Mutating an antibody against a DUF5069 protein

The starting design is an antibody Fv modelled against a DUF5069 domain-containing protein from a Verrucomicrobiota bacterium. Its heavy chain rests mostly on target helices, while its light chain lies mainly along a loop. All structures and effects on binding described here come from computation, not from experiment.

Target: MSNEKVLALAPNLTRCAPRSVRSPLGPYGAIAARALDKCRAEIAGCAGPYHYNCPLDRAFFNFTKIDAAEFKTFVATGANDQEVADWAANKSRVRDARLILLWNLRFRFHPINLILEFDDWLHVRRNGRKARDRAERQI

Starting design: VH: EVQLVESGGGLVQPGGSLRLSCAASGYFFRSIGTHWVRQAPGKGLEWVGYNTEFFGDQNYNEKFKGRFTISSDKSKNTAYLQMNSLRAEDTAVYYCSRQKYDKLYAYWGQGTLVTVSS VL: DIQMTQSPSSLSASVGDRVTITCRASQAIVNRLAWYQQKPGKAPKLLIYSASYLETGVPSRFSGSGSGTDFTLTISSLQPEDFATYYCQEEYDGRLTFGQGTKVEIK

Computed backbone of the complex, before any changes:
């Protein structure tokens, strides 16, 4: 089935971080790409300390009126980023480009980004180093 | 150092109303949301509800929906729990907890006692 | 609604003992589970989040494991300060459910 496709796309969030809040996914310039990383990692069993459909992700789902469980069901088919972006744009009840732009601007410059980037950096520093050390020993 | 202080507890008659406050002191984090959790004397923890005005997300334990409302005042860094139509079984210590971004709750207050008694 | 069932409801143990507390969810919650410690008259304190990750400042004798429906909190060598009540807690679609608690008492 589609598990192999999702596993290939899923980041290992036990040792790395999801994409930043400012990473784009289709017309969405905030949150959605990060939420997709966490969604894939949750399906693949490698979400680590990150939670899919946390209050930050729900800012995206509430804006678009996309059901988070339905989004996860579609991601589980093994859809790539472009296919997910197209699906989300088609499912979204908000299609006005100006409203999407204003929503993007609200989150691109939000102070939470610095805090999340710092937390992500700490996570990677603690866990990424152990993974690299282990890989180097196998050579 | 972040401290959460609940206030507004006290004695109230059945059918009455009470508003609890949860103020942050020390340095300020932009809270994305506030949970309220209660504990009846000698009992376990019971979730009341959650609200984040910043993200427009809220949810309540169905047991309290319609009677309890969680809100906040952005300018005062304070969250509120409005409790209406109180009953004796609502007697409990009420805690606030502030959610930390992508991760679970990092901050808890010490609680405020609400007693509902004739 | 998700129900969380803890076992045992209480236990007696001595300093140095290995203590295991279990929590079962009525449906799969992936790793969306936290463990809390509560002492009398105090607010709950987060120990473990996402099933197995230690919160900052929590001693390494605490560990969590499990996924799906079955979760375990383990204290490898019980210390005098560990006598308390422990709660598991799930988060699913913004709803929270606590287990009924496990009281760890001195023998």
């Amino acid at each position: 089935m589609s598990n192999e496709k999702v596993l290939a796309l899923a980041p290992n969030l036990t040792r790395c971080a999801p994409r930043s809040v400012r990473s784009p996914l289709g017309p969405y310039g905030a949150i959605a790409a990060r939420a997709l990383d966490k969604c894939r990692a949750e399906i693949a069993g490698c979400a680590g300390p990150y939670h899919y459909n946390c209050p930050l992700d729900r800012a995206f789902f509430n804006f678009t009126k996309i059901d988070a469980a339905e989004f996860k069901t579609f991601v589980a088919t093994g859809a790539n980023d472009q296919e997910v972006a197209d699906w989300a744009a088609n499912k979204s009840r908000v299609r006005d480009a100006r409203l999407i732009l204003l929503w993007n601007l609200r989150f691109r410059f939000h102070p939470i980004n610095l805090i999340l980037e710092f937390d992500d950096w700490l996570h990677v520093r603690r866990n990424g180093r152990k993974a690299r050390d282990r890989a180097e020993r196998q050579i | 150092e972040v401290q959460l202080v609940e206030s507004g507890g006290g004695l109230v008659q059945p059918g009455g109303s009470l508003r609890l406050s949860c103020a942050a002191s020390g340095y300020f984090f932009r809270s994305i949301g506030t949970h309220w959790v209660r504990q009846a004397p000698g009992k376990g923890l019971e979730w009341v509800g959650y609200n984040t005005e910043f993200f427009g997300d809220q949810n309540y334990n169905e047991k309290f929906k319609g009677r309890f409302t969680i809100s906040s005042d952005k300018s005062k860094n304070t969250a509120y729990l409005q409790m209406n139509s109180l009953r004796a079984e609502d007697t409990a210590v009420y805690y606030c907890s502030r959610q930390k971004y992508d991760k679970l709750y990092a901050y808890w207050g010490q609680g405020t006692l609400v007693t509902v008694s004739s | 609604d998700i129900q969380m069932t803890q076992s045992p409801s209480s236990l007696s143990a001595s300093v140095g003992d290995r203590v295991t507390i279990t929590c079962r969810a009525s449906q799969a919650i992936v790793n969306r589970l936290a463990w809390y410690q509560q002492k009398p008259g105090k607010a709950p304190k987060l120990l473990i989040y996402s099933a197995s990750y230690l919160e900052t400042g929590v001693p390494s004798r605490f560990s969590g494991s499990g996924s799906g429906t079955d979760f375990t909190l383990t204290i490898s060598s019980l210390q005098p300060e560990d006598f308390a009540t422990y709660y598991c807690q799930e988060e699913y679609d913004g709803r929270l459910t606590f287990g009924q608690g496990t009281k760890v008492e001195i023998k």

Antibody residues carry H: for the heavy chain or L: for the light chain and are numbered sequentially along each. Target residues have no prefix.

In CDR-H2, H:Phe54 and H:Phe55 cover a largely nonpolar surface around Phe107, and H:Asp57 pairs with Arg58. CDR-H3 reaches both a hydrophobic patch around Leu116 and the basic residues Arg34 and Lys38. The light chain hydrogen-bonds to the loop from Gly48 to Tyr52. Each new design is built on, and compared with, the best so far, called the reference.

The first design makes H:Tyr101Pro in CDR-H3, where the tyrosine lies against Ile112, Ile115 and Leu116. Predicted affinity is higher, and this becomes the reference. Proline keeps Ile112 and Leu116 but gives up Ile115. Its ring restricts the backbone, so it may help by steadying the loop.

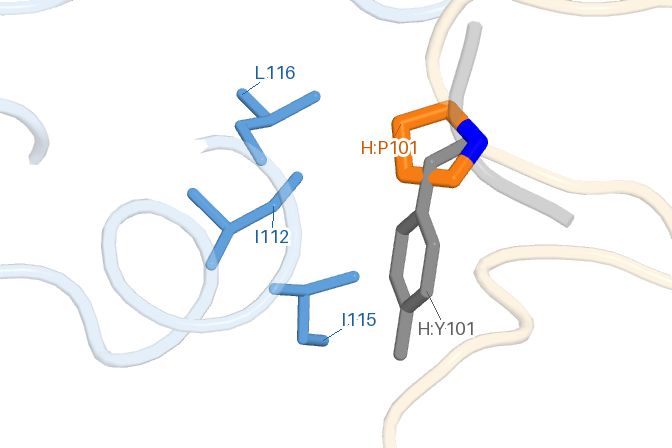
H:Tyr101Pro beside Ile112, Ile115 and Leu116, with the old side chain gray, the new one orange and target residues blue. Throughout, dashed lines are the polar contacts of just the one model drawn; the text goes by what most predictions agree on, which may be fewer bonds.

The next design combines H:Asp57Lys and H:Asp102Gly. H:Asp57 forms a salt bridge with Arg58. H:Asp102, in CDR-H3, bridges to Arg34 and Lys38, touches Tyr50 and Leu116, and shares a backbone hydrogen bond with His51, though it sits near the target's like-charged Asp57 and Asp120. The design is expected to be a much weaker binder and is dropped. It cannot be placed reliably on the target, so its contacts are unknown. Removing acids that face basic residues is a plausible cause, but neither mutation can be blamed individually.

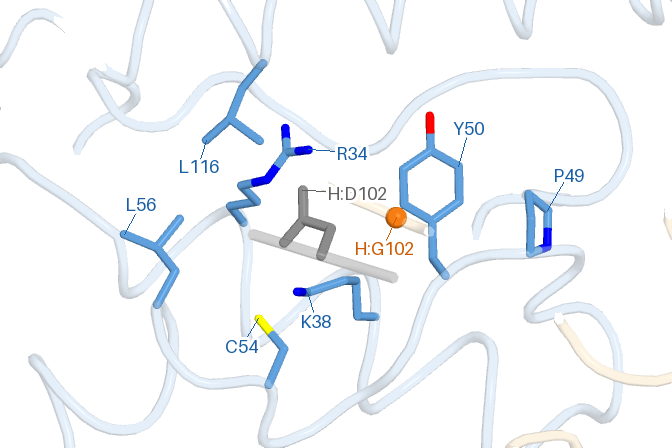
H:Asp102Gly with target residues including Arg34, Lys38 and Tyr50.

H:Lys100Leu and H:Tyr105Arg change CDR-H3 residues that have no lasting contact with the target. The pair outperforms the reference in silico and is carried forward. Leucine rests against Asp119, while both the new arginine and H:Lys103 form salt bridges to it. The backbone of L:Leu54 also bonds to Arg126, and H:Ile32 leaves Pro55. Better charge pairing around Asp119 probably contributes.

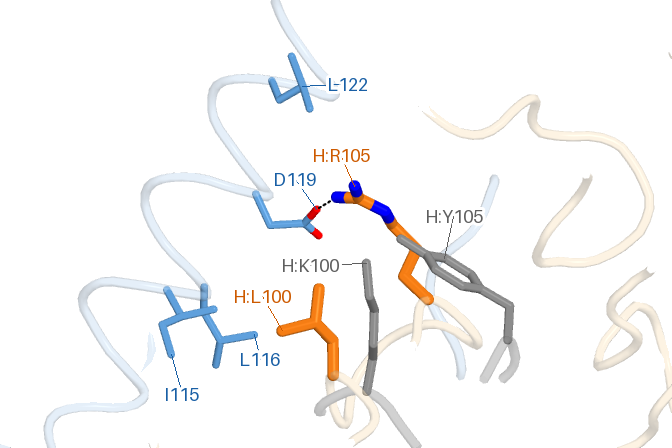
H:Lys100Leu and H:Tyr105Arg with Ile115, Leu116, Asp119 and Leu122.

L:Tyr53Met replaces a CDR-L2 ring that lies on Gly48 and Pro49. Predicted affinity is far lower, so tyrosine stays. Methionine finds no stable partner and the antibody shifts, losing the contacts of L:Asn31 with Gly48, H:Arg105 with Asp119 and H:Phe54 with Phe107. A flat ring may brace this glycine-proline stretch in a way a flexible chain cannot.

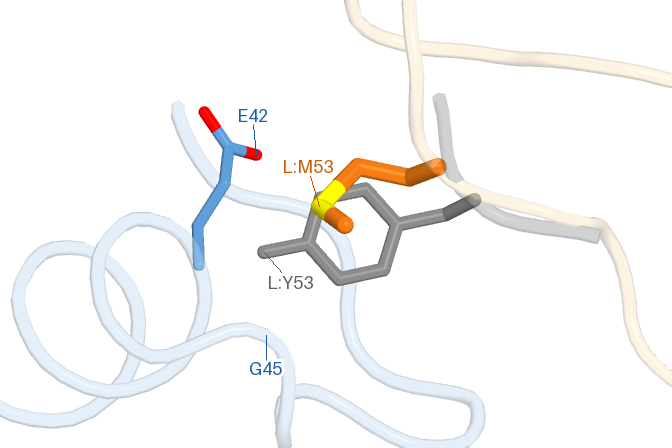
L:Tyr53Met with Glu42 and Gly45, the previous antibody overlaid on the new pose.

In CDR-H1, H:Phe29Leu alters a residue that only grazes Ile115 in the reference. Predicted affinity is essentially unchanged, and the mutation is not kept. Leucine brushes Ile115 just as lightly, suggesting that the aromatic ring adds little.

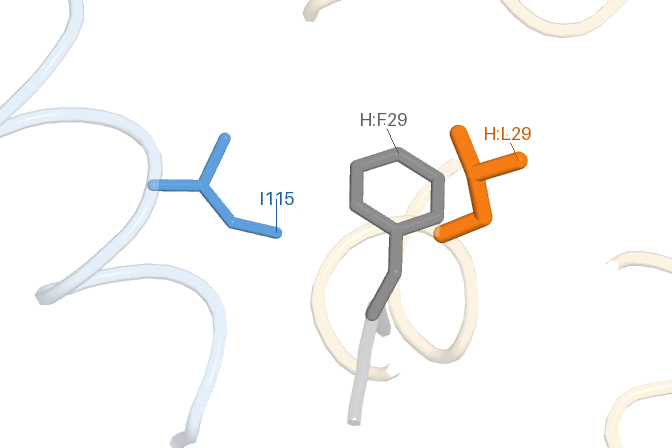
H:Phe29Leu next to Ile115.

H:Pro101Met comes together with H:Asp102Tyr. The proline now touches Pro55, Leu56 and Leu116, and the aspartate still pairs with Arg34 and Lys38. This design underperforms in silico by a wide margin and is set aside. Methionine meets Leu56, Ile112 and Leu116, while tyrosine contacts Pro49 and bonds to the Asp119 backbone. The aspartate's salt bridges are gone, and H:Lys103 leaves Pro49 and Tyr50. The new packing apparently fails to repay those losses.

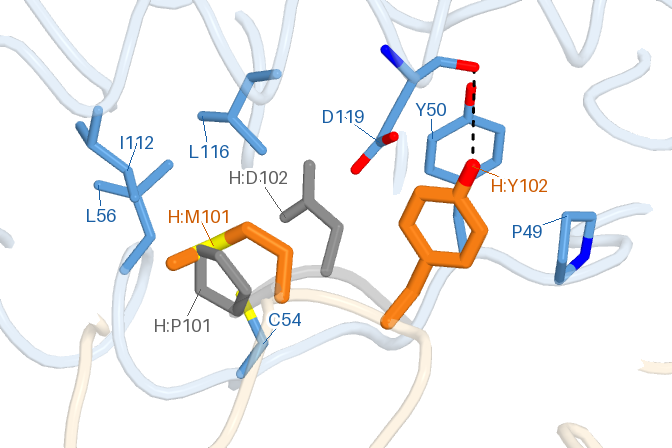
H:Pro101Met and H:Asp102Tyr among residues including Pro49, Leu56, Leu116 and Asp119.

Another design spreads across several loops with H:Ser31Tyr, H:Phe54Glu, H:Leu104Met and L:Arg32His. Beforehand, the serine skims Ile112 and the leucine skims His51. The phenylalanine covers Phe107 and His110, with its backbone bonded to Arg106, and the arginine touches His51 and bonds to the Tyr52 backbone. The combination is expected to be a stronger binder and becomes the reference.

H:Tyr31 now lies against His110 and Pro111, and H:Glu54 hydrogen-bonds to His110 while keeping the Arg106 bond. H:Met104 and L:His32 both rest on His51, although the Tyr52 bond is lost, as is the contact of H:Leu100 with Asp119. Fuller engagement of the two target histidines may explain the gain, but no single mutation can take the credit.

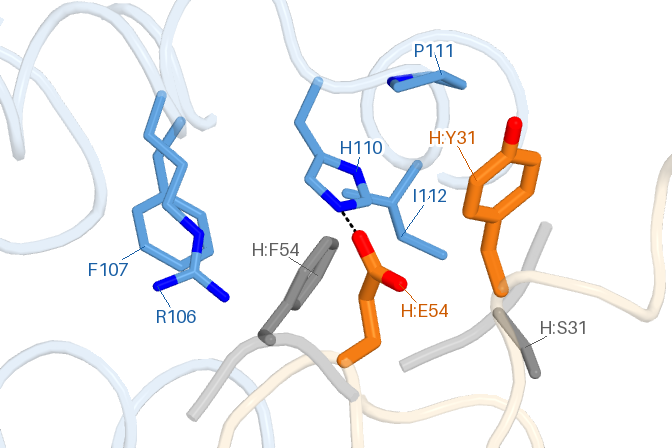
H:Phe54Glu and H:Ser31Tyr with Arg106, Phe107, His110, Pro111 and Ile112.

H:Phe28Ile changes a CDR-H1 residue resting on Ile115, and the accompanying H:Ala106Thr changes a CDR-H3 residue with no regular target partner. The design ties with the reference in silico, and neither mutation is adopted. Isoleucine keeps the Ile115 contact and threonine gains none, which fits the unchanged result.

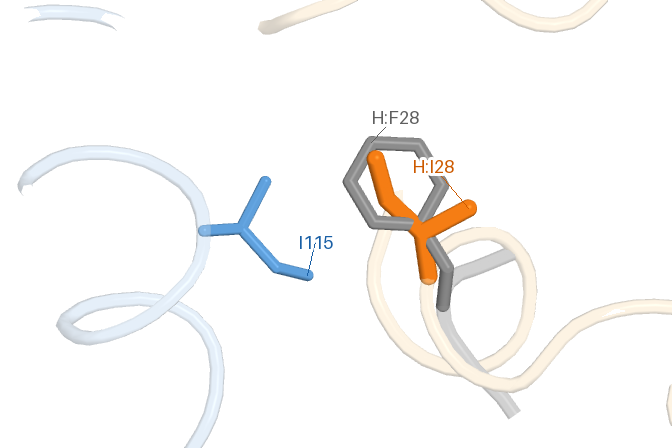
H:Phe28Ile beside Ile115.

H:Phe28Ile, at that same Ile115 contact, is then paired with L:Asp93Asn in CDR-L3, where aspartate hydrogen-bonds to Asn53. Predicted affinity stays about level, so the reference stands. Both contacts survive, as might be expected when an amide replaces an acid and one hydrophobe replaces another. A new bond from the H:Gly56 backbone to Asn62 brings no evident benefit.

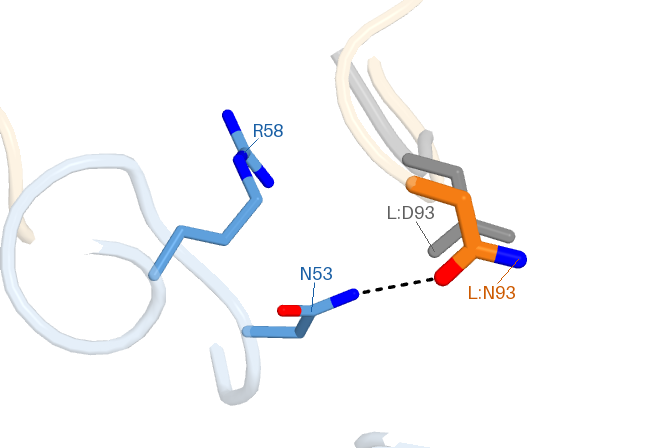
L:Asp93Asn with Asn53 and Arg58.

H:Asp102Tyr returns, now with L:Tyr53His. The old residues hold Arg34 and Lys38, and Gly48 and Pro49, respectively. Together the mutations are expected neither to help nor to hurt, and they are not kept. Histidine preserves the loop contacts, consistent with a preference for a flat ring there. H:Tyr102 settles against Leu56, Ile112, Leu116 and Asp119, hydrogen-bonding to Asp119 and the Leu116 backbone.

These contacts may offset the lost salt bridges. The same tyrosine sits differently beside H:Met101, so its effect seems to depend on the mutations around it.

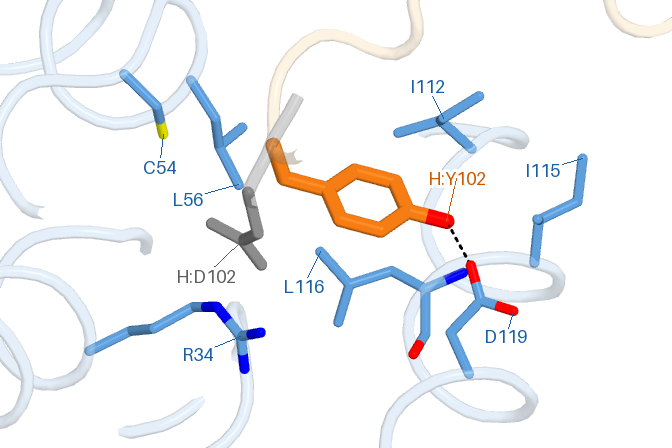
H:Asp102Tyr with residues including Arg34, Leu56, Ile112, Leu116 and Asp119.

On its own, L:Asp93Asn again alters the hydrogen-bond partner of Asn53. The design is expected to bind about as well as the reference, which is retained. This time asparagine makes only glancing contact with Asn53 and Arg58, suggesting that the bond matters little.

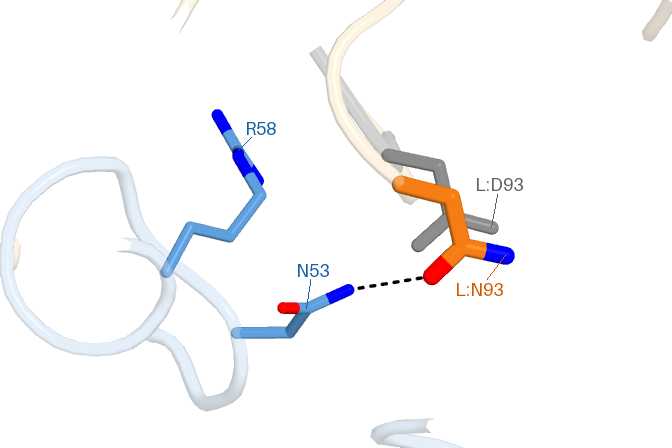
L:Asp93Asn near Asn53 and Arg58.

H:Phe28Ile is also tried alone, replacing the ring on Ile115. It performs on a par with the reference in silico, and phenylalanine remains. Isoleucine occupies the same contact, so either nonpolar shape appears adequate.

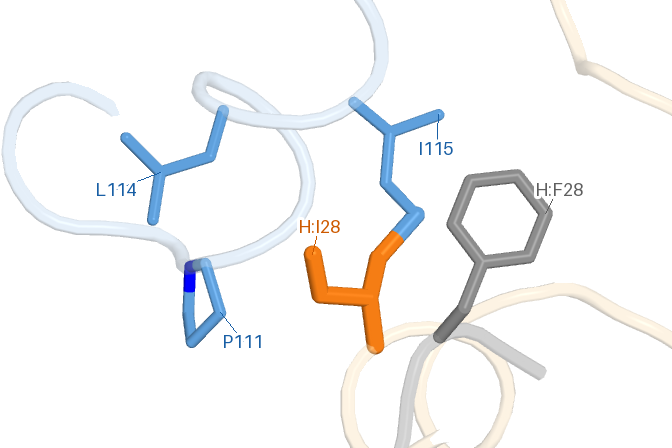
H:Phe28Ile with Pro111, Leu114 and Ile115.

The next design joins H:Pro101Ala, H:Asp102Asn, L:Asn31Gln and L:Gly94Glu. In the reference, the proline touches Leu116, the aspartate pairs with Arg34 and Lys38, the CDR-L1 asparagine bonds to the Gly48 backbone, and the CDR-L3 glycine just reaches Arg58. The set is expected to hurt greatly and is discarded. Glutamine keeps the Gly48 bond and glutamate gains a salt bridge to Arg58. However, H:Ala101 and H:Asn102 make only faint contacts, and H:Lys103 loses its bridge to Asp119. A loosened CDR-H3 probably outweighs the added charge pair.

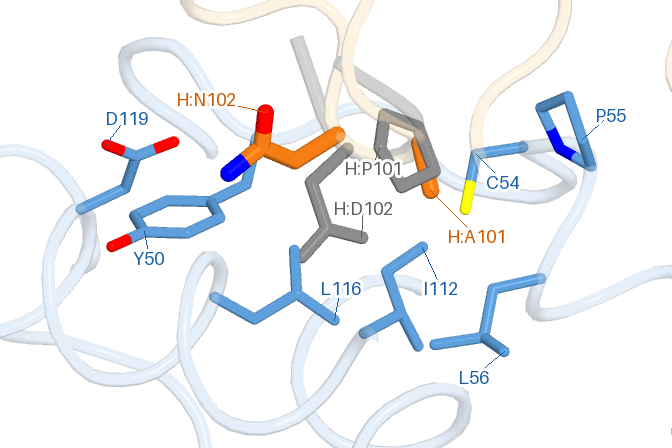
H:Asp102Asn and H:Pro101Ala with residues including Tyr50, Cys54, Ile112, Leu116 and Asp119.

L:Ser50Phe replaces a CDR-L2 serine that sits against Pro49 and hydrogen-bonds to its backbone and to His51. Predicted affinity is much lower, and serine is retained. Phenylalanine touches Pro49, Tyr50 and His51 but cannot make those bonds, while H:Met104 loses His51 and H:Arg105 loses its bridge to Asp119. The missing hydroxyl and the added bulk may both be costly.

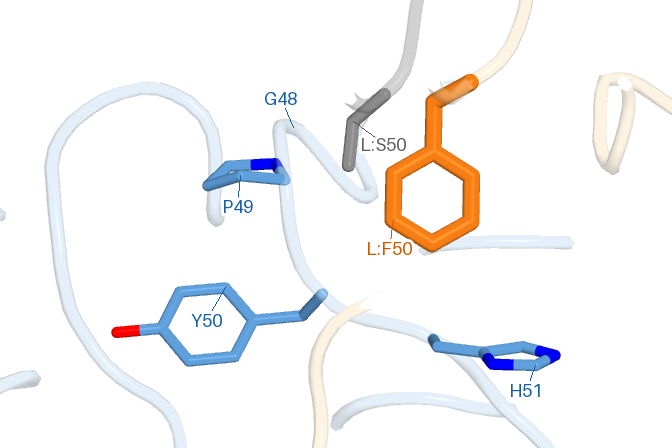
L:Ser50Phe with Gly48, Pro49, Tyr50 and His51.

The best design overall carries H:Ser31Tyr, H:Phe54Glu, H:Lys100Leu, H:Tyr101Pro, H:Leu104Met, H:Tyr105Arg and L:Arg32His. Its predicted affinity is far higher than that of the starting design, and its interface is modelled with confidence.

Final design: VH: EVQLVESGGGLVQPGGSLRLSCAASGYFFRYIGTHWVRQAPGKGLEWVGYNTEEFGDQNYNEKFKGRFTISSDKSKNTAYLQMNSLRAEDTAVYYCSRQLPDKMRAYWGQGTLVTVSS VL: DIQMTQSPSSLSASVGDRVTITCRASQAIVNHLAWYQQKPGKAPKLLIYSASYLETGVPSRFSGSGSGTDFTLTISSLQPEDFATYYCQEEYDGRLTFGQGTKVEIK

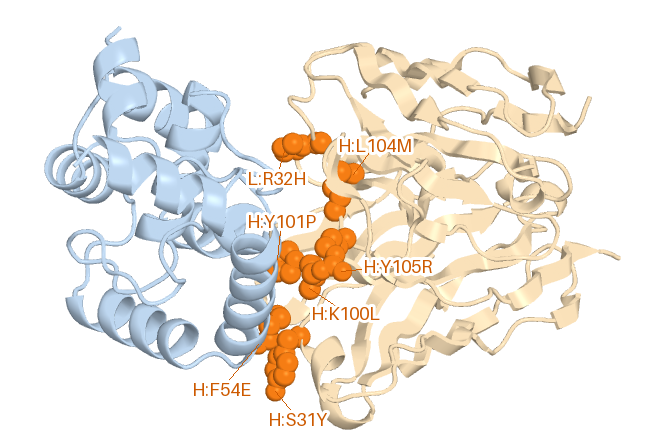
The final complex, with the target pale blue, the antibody pale orange and side chains that differ from the start as orange spheres.

Against this target, the predictions favor a CDR-H3 with proline at H:101 beside Leu116, an acid at H:102 facing Arg34 and Lys38, and basic residues at H:103 and H:105 facing Asp119. Along the Gly48 to His51 loop, they favor a small hydrogen-bonding side chain at L:50 and a flat ring at L:53. As a group, H:Tyr31 and H:Glu54 near His110 and H:Met104 and L:His32 near His51 are also preferred, while H:28, H:29 and L:93 tolerate conservative changes without gain.

The predictions argue against bulk at L:50 and a flexible chain at L:53. They also discourage giving up the acid at H:102: designs without it, all carrying other mutations too, at best match the reference and usually fall far below it.